# Mutational analysis of a nanobody designed against an Entotheonella toxin

The starting design was a 119-residue nanobody (VHH) that sat across strand and helix residues of an Entotheonella toxin, using all three CDRs and part of its framework. All structures and effects on binding were computed predictions, not measurements.

Target sequence, possibly one domain of the toxin: MRLDYSYDDQKGAELRQRRNVGFEDVVRVFFKTHYWELRNDNPEQYLAIGELDDHFWSIVYEEWEDELGELLWLITFWPSTPREVERYYKYVYGE

Starting nanobody: QVQLQESGGGLVQAGGSLRLSCAASGTISSRDPMGWYRQAPGKQREWVAGIFSDGRTAYADFVKGRFTISRDNAKNTVFLQMNSLKPEDTAVYYCNRVRLSPSDPDLPWGKGTQVTVSS

A model of the two together, with the target as the first chain:
């Protein structure tokens, strides 16, 4: 089995209540061109920044791998800060 | 090397329907997440719909329930059912494997299939 995504159910519920948007909504960023960077080395965590309908989302995730395939473990997300949006534009359009 | 073959496009009047097919081969598994994309003349390619390995689907907001992505894992084929078509849906439609992990390689795009919606 190849790549899927998942998240902690309680964290997902908390974020949906607080932001009116859940992991299922923001994960759509991964279908589009997006910025990413390594955030931590141990465990390896990544930050993705992407655009959905003129809104920018920042998503922290891990890559998990097992016998069944790869899994994106989504940790948290927030509306991107102006500095994060700037990183997205630098990456996507260059300097 | 071509690993993706899009088909099913054509000319249709507004309000009509088309069903696009994407035959995948080579290193593309029937379990790989797949996406549909489109590109109109003079515009950048934009995401339309996606399907994950577990069958969960996702759509761009402009779809508004008009399109449905699906797959037949036995044939390694992905579909896009397009209903209530509008002239603004006119574009070349492409499928590709979705790169959800930074470690996944990019795959070249196929030739696409032209969809033309007349008013």
């Amino acid at each position: 089995m190849r790549l899927d995504y998942s998240y902690d159910d309680q964290k997902g519920a908390e974020l949906r209540q607080r932001r009116n948007v859940g992991f299922e909504d923001v994960v759509r960023v991964f279908f589009k061109t997006h910025y990413w960077e390594l955030r931590n080395d141990n465990p390896e965590q990544y930050l993705a920044i992407g655009e959905l309908d003129d809104h920018f989302w920042s998503i922290v995730y891990e890559e998990w791998e097992d016998e069944l395939g790869e899994l994106l473990w989504l940790i948290t997300f927030w509306p991107s800060t102006p500095r994060e949006v700037e990183r997205y534009y630098k990456y996507v359009y260059g300097e | 090397q071509v690993q993706l073959q899009e088909s099913g496009g054509g000319l249709v009047q507004a309000g009509g329907s088309l069903r696009l097919s994407c035959a995948a081969s080579g290193t593309i598994s029937s379990r790989d997440p797949m996406g549909w994309y489109r590109q109109a003349p003079g515009k950048q390619r934009e995401w339309v719909a996606g399907i994950f390995s577990d069958g969960r689907t996702a759509y761009a907001d402009f779809v508004k329930g008009r399109f449905t992505i699906s797959r037949d894992n036995a044939k390694n084929t992905v579909f896009l059912q397009m209903n209530s078509l509008k002239p603004e849906d006119t574009a070349v439609y492409y499928c590709n494997r979705v790169r959800l992990s930074p470690s996944d390689p990019d795959l070249p795009w196929g030739k696409g299939t032209q969809v033309t919606v007349s008013s």

Numbering is sequential along each chain and follows no antibody scheme. Residues belong to the nanobody unless labelled as the target's.

W47, F52, A58 and V98 gathered around target F31, a helix residue whose backbone formed a hydrogen bond with Y37. Nearby, D61 made a salt bridge with target R28. S53, D54 and R56 lay along the target's N-terminal strand, while P33 and L100 rested on target L3. In CDR3, S101 hydrogen-bonded to target E63 and P102 lay against target W36.

## 1. R31A

R31A seemed to enhance predicted affinity and was carried forward in the parent sequence, the best design so far. The CDR1 arginine had only grazed target M1 and R2, and alanine only grazed target D4. Removing a positive charge near target R2 may have helped, but such sparse contacts left the cause uncertain.

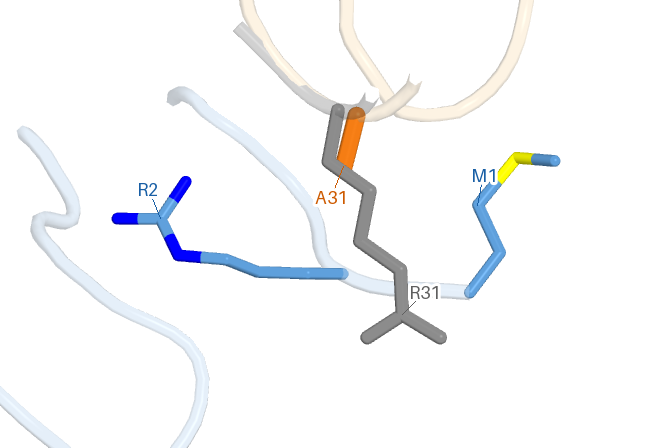
R31A beside target M1 and R2, with the old side chain in gray, the new one in orange and target residues in blue. The close-ups each come from a single predicted structure, whose polar contacts are dashed; the text follows the consensus of the predictions, so the two can differ.

## 2. S53V/D54F/P102V

The S53V/D54F/P102V mutant was predicted to bind far less tightly than the parent sequence. In the parent's CDR2, S53 had hydrogen-bonded to target D4, and D54 had paired its backbone with that of target R2. The hydrophobic replacements still touched the target's N-terminus but made none of these bonds. Valine at 102 kept the contact with target W36, so the lost CDR2 bonds were the likelier cause.

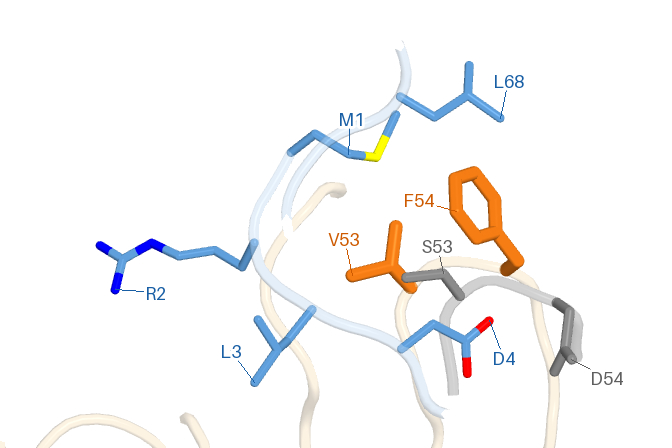
S53V and D54F with target M1, R2, L3 and D4.

## 3. P33I

The modelled effect of P33I was to weaken binding. Proline at this CDR1 position rested on target D4 in the parent sequence, and isoleucine reached target F31 as well. The added contact brought no net benefit, perhaps because a larger, branched side chain fitted poorly beside the target strand.

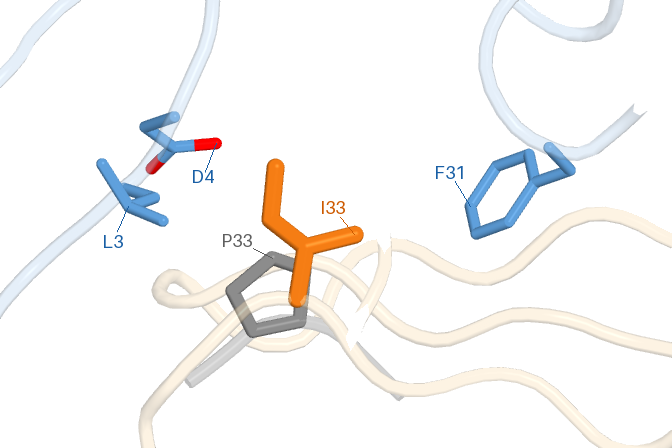
P33I with target L3, D4 and F31.

## 4. P102H

P102H appeared to raise computed affinity and joined R31A in the parent sequence. Histidine preserved the CDR3 contact with target W36 and added a hydrogen bond to target Y61. Its ring can both lie against aromatic residues and form hydrogen bonds, which probably suited this partly polar patch better than proline did.

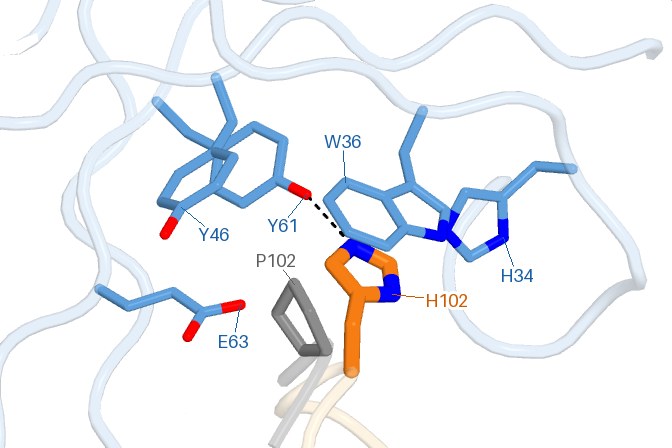
P102H among target H34, W36, Y46, Y61 and E63.

## 5. P33Y

Taken alone, P33Y was expected to leave the nanobody binding much less tightly than the parent sequence. Tyrosine, like proline, contacted target D4, and its large ring found no new partner. Together with P33I, this suggested that position 33 had little room for bulk.

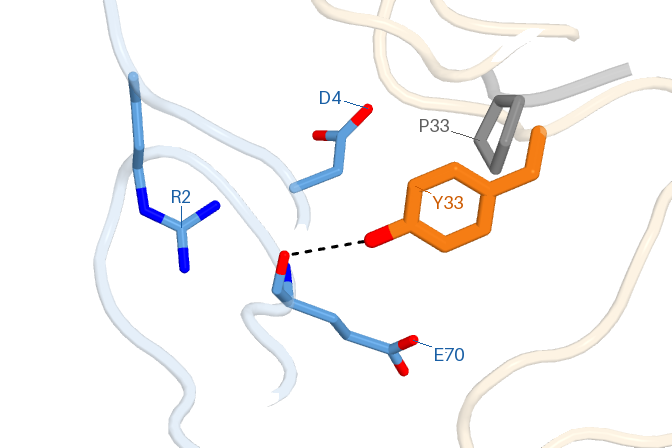
P33Y with target R2, D4 and E70.

## 6. F52W

What F52W did to predicted binding was leave it about as it was, and the mutation was not retained. Both aromatic side chains at this CDR2 position contacted target D4, Y5, V27 and F31. Elsewhere, the S101 backbone gained a hydrogen bond to target E70, while S53 lost contact with target R2.

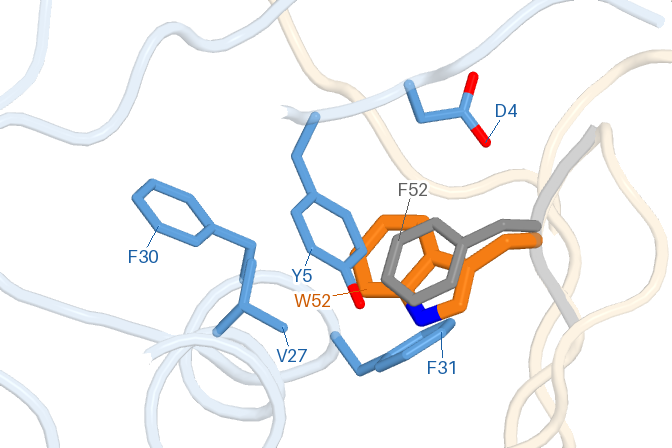
F52W against target D4, Y5, V27, F30 and F31.

## 7. P33A/F52W/S101G

P33A/F52W/S101G seemed to enhance modelled affinity, and all three mutations entered the parent sequence. Position 33 moved from target D4 to target L3, and W52 now reached target L3 and L72 in addition to the phenylalanine's partners. S53 gained a backbone-to-backbone hydrogen bond with target L3, and D32 bonded to the backbone of target M1. Glycine at 101 gave up the serine's bond to target E63 and merely brushed target W36.

Because F52W alone had been neutral, the small alanine may have let tryptophan settle more fully onto the hydrophobic surface. The contributions of A33 and G101 were not separated, however.

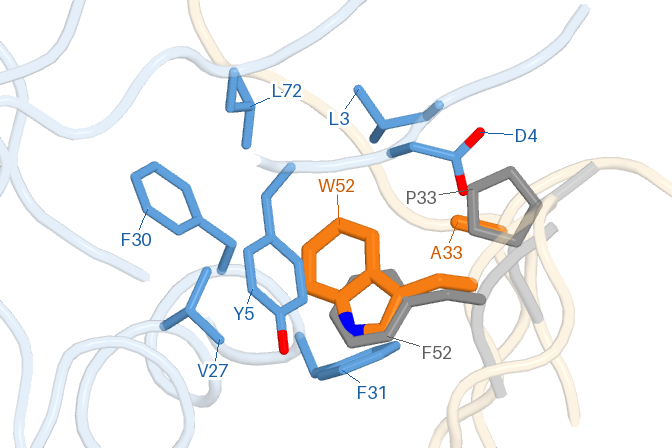
F52W and P33A with target L3, D4, Y5, V27, F31 and L72.

## 8. S53P/D54V/L100V

The S53P/D54V/L100V mutant was computed to bind far more weakly than the parent sequence. Positions 53 and 54 lost their hydrogen bonds to target L3 and D4; proline has neither a backbone NH nor serine's hydroxyl. D32 also left target M1, and R56 lost a bond to target Y5 while gaining a salt bridge with target D4. V100 kept the leucine's partners and added target F30, so disrupted strand pairing was the more plausible explanation.

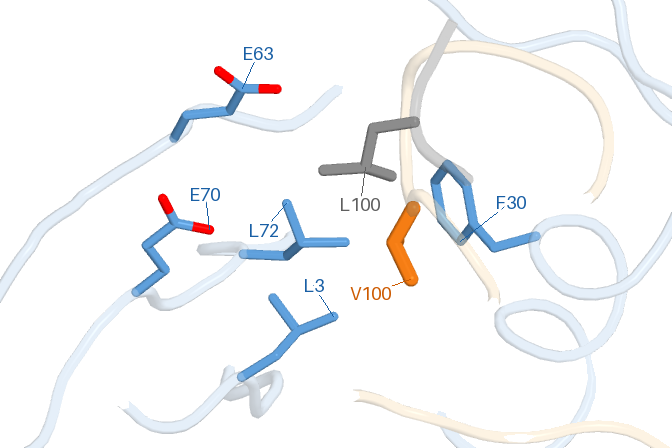
L100V with target L3, F30 and L72.

## 9. A33P/W52F/H102P

The predicted effect of A33P/W52F/H102P, which restored three starting residues, was to weaken binding greatly. Positions 33 and 52 both lost target L3, position 52 also lost target L72, and proline could not keep the bond that H102 now made to target E63. The S53 backbone pairing with target L3 and the D32 contact with target M1 disappeared too. Any of the three reversions could have contributed.

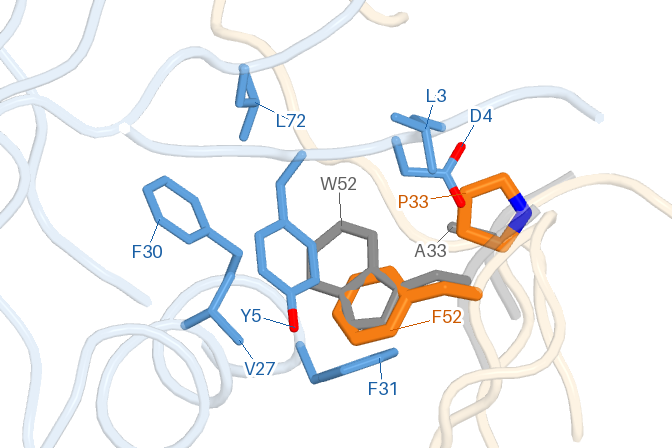
W52F and A33P with target L3, D4, Y5, V27, F31 and L72.

## 10. W52L/D54E/L100F

W52L/D54E/L100F appeared to diminish predicted affinity sharply. In the parent sequence, W52 and L100 had shared target L3 and L72, and the D54 backbone had bonded to target D4. The mutant could not be placed reliably on the target, so there were no new contacts to explain the loss.

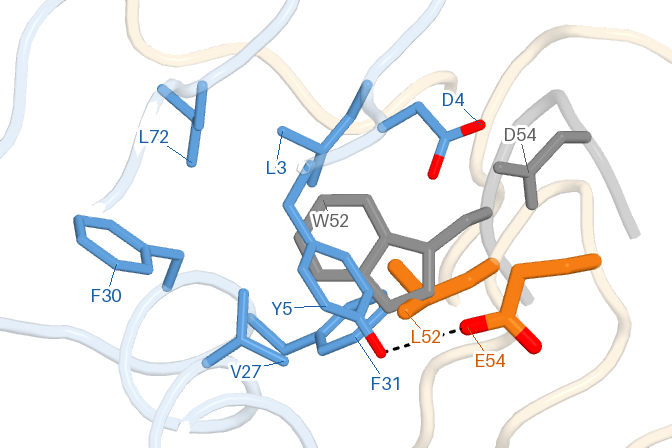
W52L and D54E with target L3, D4, Y5, F31 and L72.

## 11. I51Y/W52S/H102F

The I51Y/W52S/H102F mutant was expected to bind much less tightly than the parent sequence, and its position on the target was uncertain. I51 had only skimmed target F31, whereas W52 had covered a broad surface and H102 had bonded to target E63. Serine presumably could not fill that space, and phenylalanine lacks a polar group, but no single cause was established.

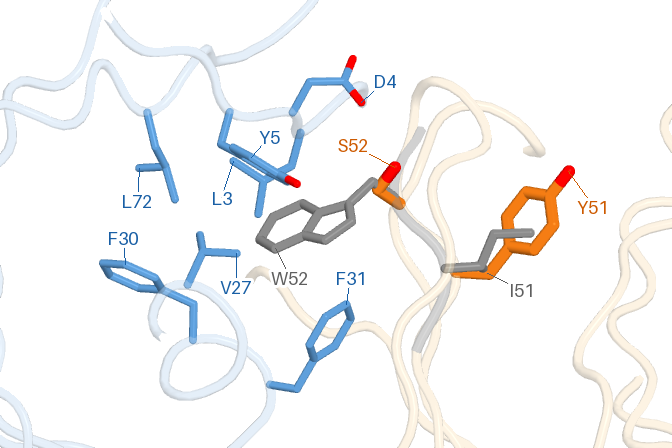
W52S and I51Y laid onto the parent's pose, with target L3, Y5, V27, F31 and L72.

## 12. Y59I

Y59I left modelled binding essentially as it was and was not carried forward. This CDR2 position hydrogen-bonded to target R28 through its backbone, which isoleucine did too, probably explaining the tolerance. A58 gained a contact with target F31 without evident benefit.

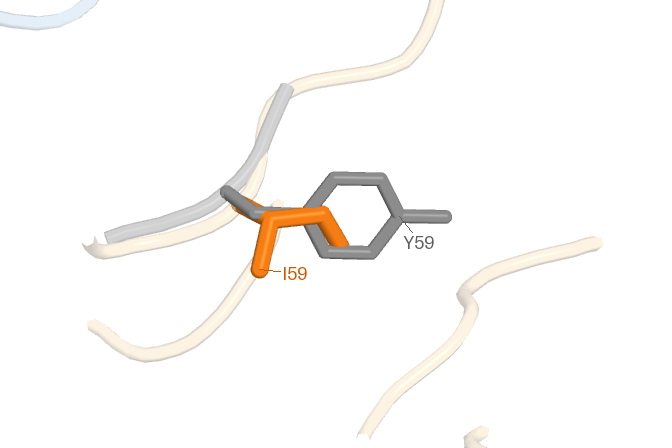
Y59I, with no target residue close enough to be drawn.

## 13. H102P

H102P seemed to diminish computed affinity greatly. Histidine had contacted target W36, Y46 and E63, hydrogen-bonding to the last, whereas proline kept only target W36. D32 also lost target M1 and W52 lost target L72, suggesting that H102 helped seat the wider interface. The result agreed with the earlier gain from P102H.

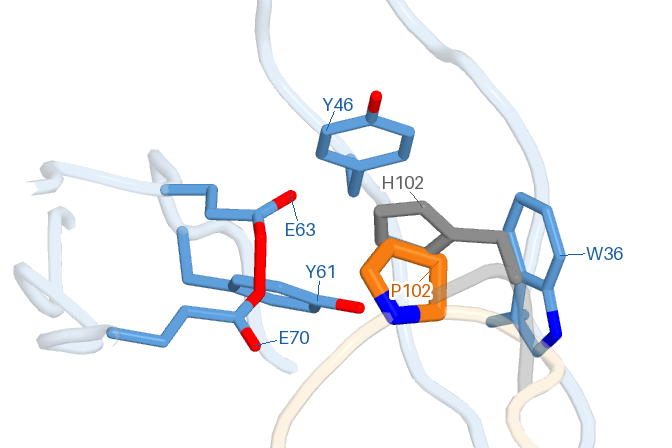
H102P among target W36, Y46, Y61, E63 and E70.

## 14. D32I/A33M/L100I

The D32I/A33M/L100I mutant was predicted to hold the target far less tightly than the parent sequence. I32 made no stable contact in place of the aspartate's bond to target M1. Positions 33 and 100 both traded target L3 for target D4, and V98 lost target L3 as well. Uncovering this leucine was probably costly, and the result was again consistent with limited room at position 33.

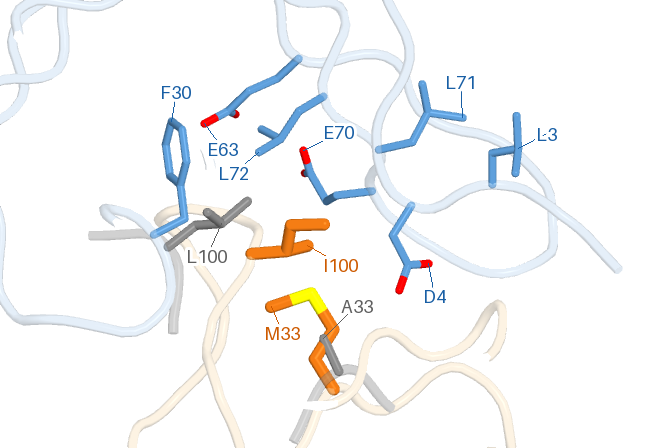
L100I and A33M with target L3, D4, F30 and L72.

## 15. W52L

What W52L did to modelled binding was weaken it severely. Leucine retained target D4, Y5 and F31 but no longer reached target L3, V27 or L72. D32 and A33 also lost their hold on the target's N-terminus. A smaller aliphatic side chain apparently could not span strand and helix as fully as the indole ring.

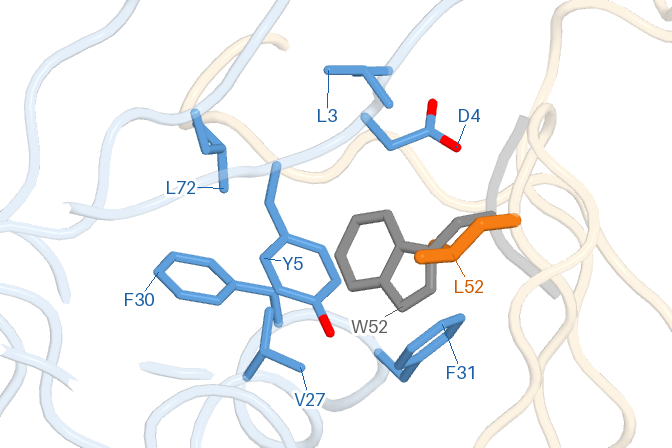
W52L with target L3, D4, Y5, V27, F31 and L72.

## 16. G50N

G50N appeared to reduce predicted affinity drastically, and no dependable bound arrangement emerged. The CDR2 glycine had made only marginal contact with target F31. An added side chain may have crowded the packing around that ring, although no contacts were available to confirm this.

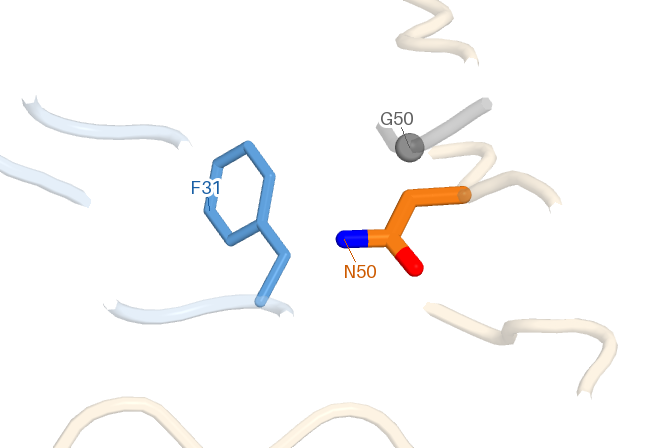
G50N beside target F31.

## 17. Y59D/V98A/G101R

The Y59D/V98A/G101R mutant was computed to bind less tightly than the parent sequence. R101 gained a salt bridge with target E70 and a hydrogen bond to the backbone of target W64, and D59 kept the backbone bond to target R28. However, A98 and A33 both lost target L3, and D32 lost target M1. The new polar contacts apparently did not offset these losses, though G101R was never examined alone.

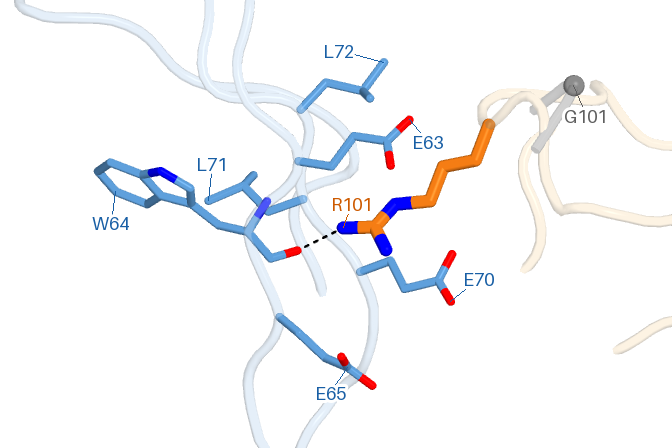
G101R, with the parent laid onto the mutant's pose, near target E63, W64 and E70.

## Final design and interface requirements

The best design was mutant 7, which carried R31A/P33A/F52W/S101G/P102H. It was predicted to bind far better than the starting design, and its interface was modelled with confidence.

Final sequence: QVQLQESGGGLVQAGGSLRLSCAASGTISSADAMGWYRQAPGKQREWVAGIWSDGRTAYADFVKGRFTISRDNAKNTVFLQMNSLKPEDTAVYYCNRVRLGHSDPDLPWGKGTQVTVSS

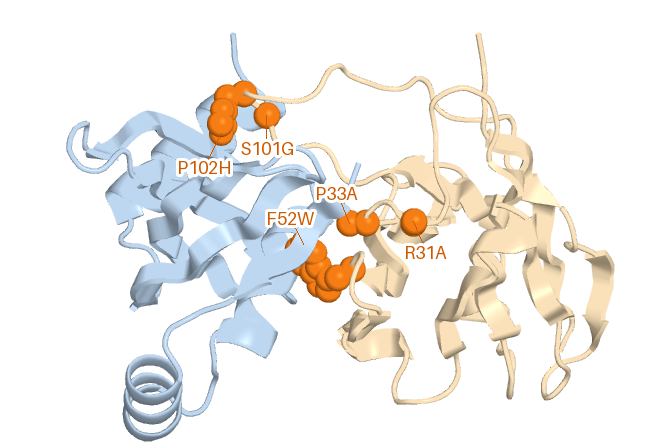
The final complex, with the target in pale blue, the nanobody in pale orange and side chains that differ from the start as orange spheres.

The predictions favored a binder that covered the hydrophobic surface formed by target L3, V27, F31 and L72. Tryptophan at 52 did this best alongside a small alanine at 33, supported by aliphatic V98 and L100. Polar D32, S53, D54 and R56 secured the target's N-terminal segment, largely through hydrogen bonds involving backbone atoms. At 102, histidine supplied both a ring for target W36 and Y46 and a hydrogen bond for target E63, while at 31 alanine was preferred to arginine. Framework residues Y37, W47 and D61 engaged the region around target R28 and F31 but were never varied.

The predictions disfavored bulk at 33, asparagine in place of G50, leucine at 52 and proline at 102, as well as combinations that made 53 and 54 hydrophobic. Position 59, which bonded through its backbone, tolerated isoleucine. Overall, added contacts were not favored when they came at the expense of packing around target L3 or hydrogen bonding along its strand.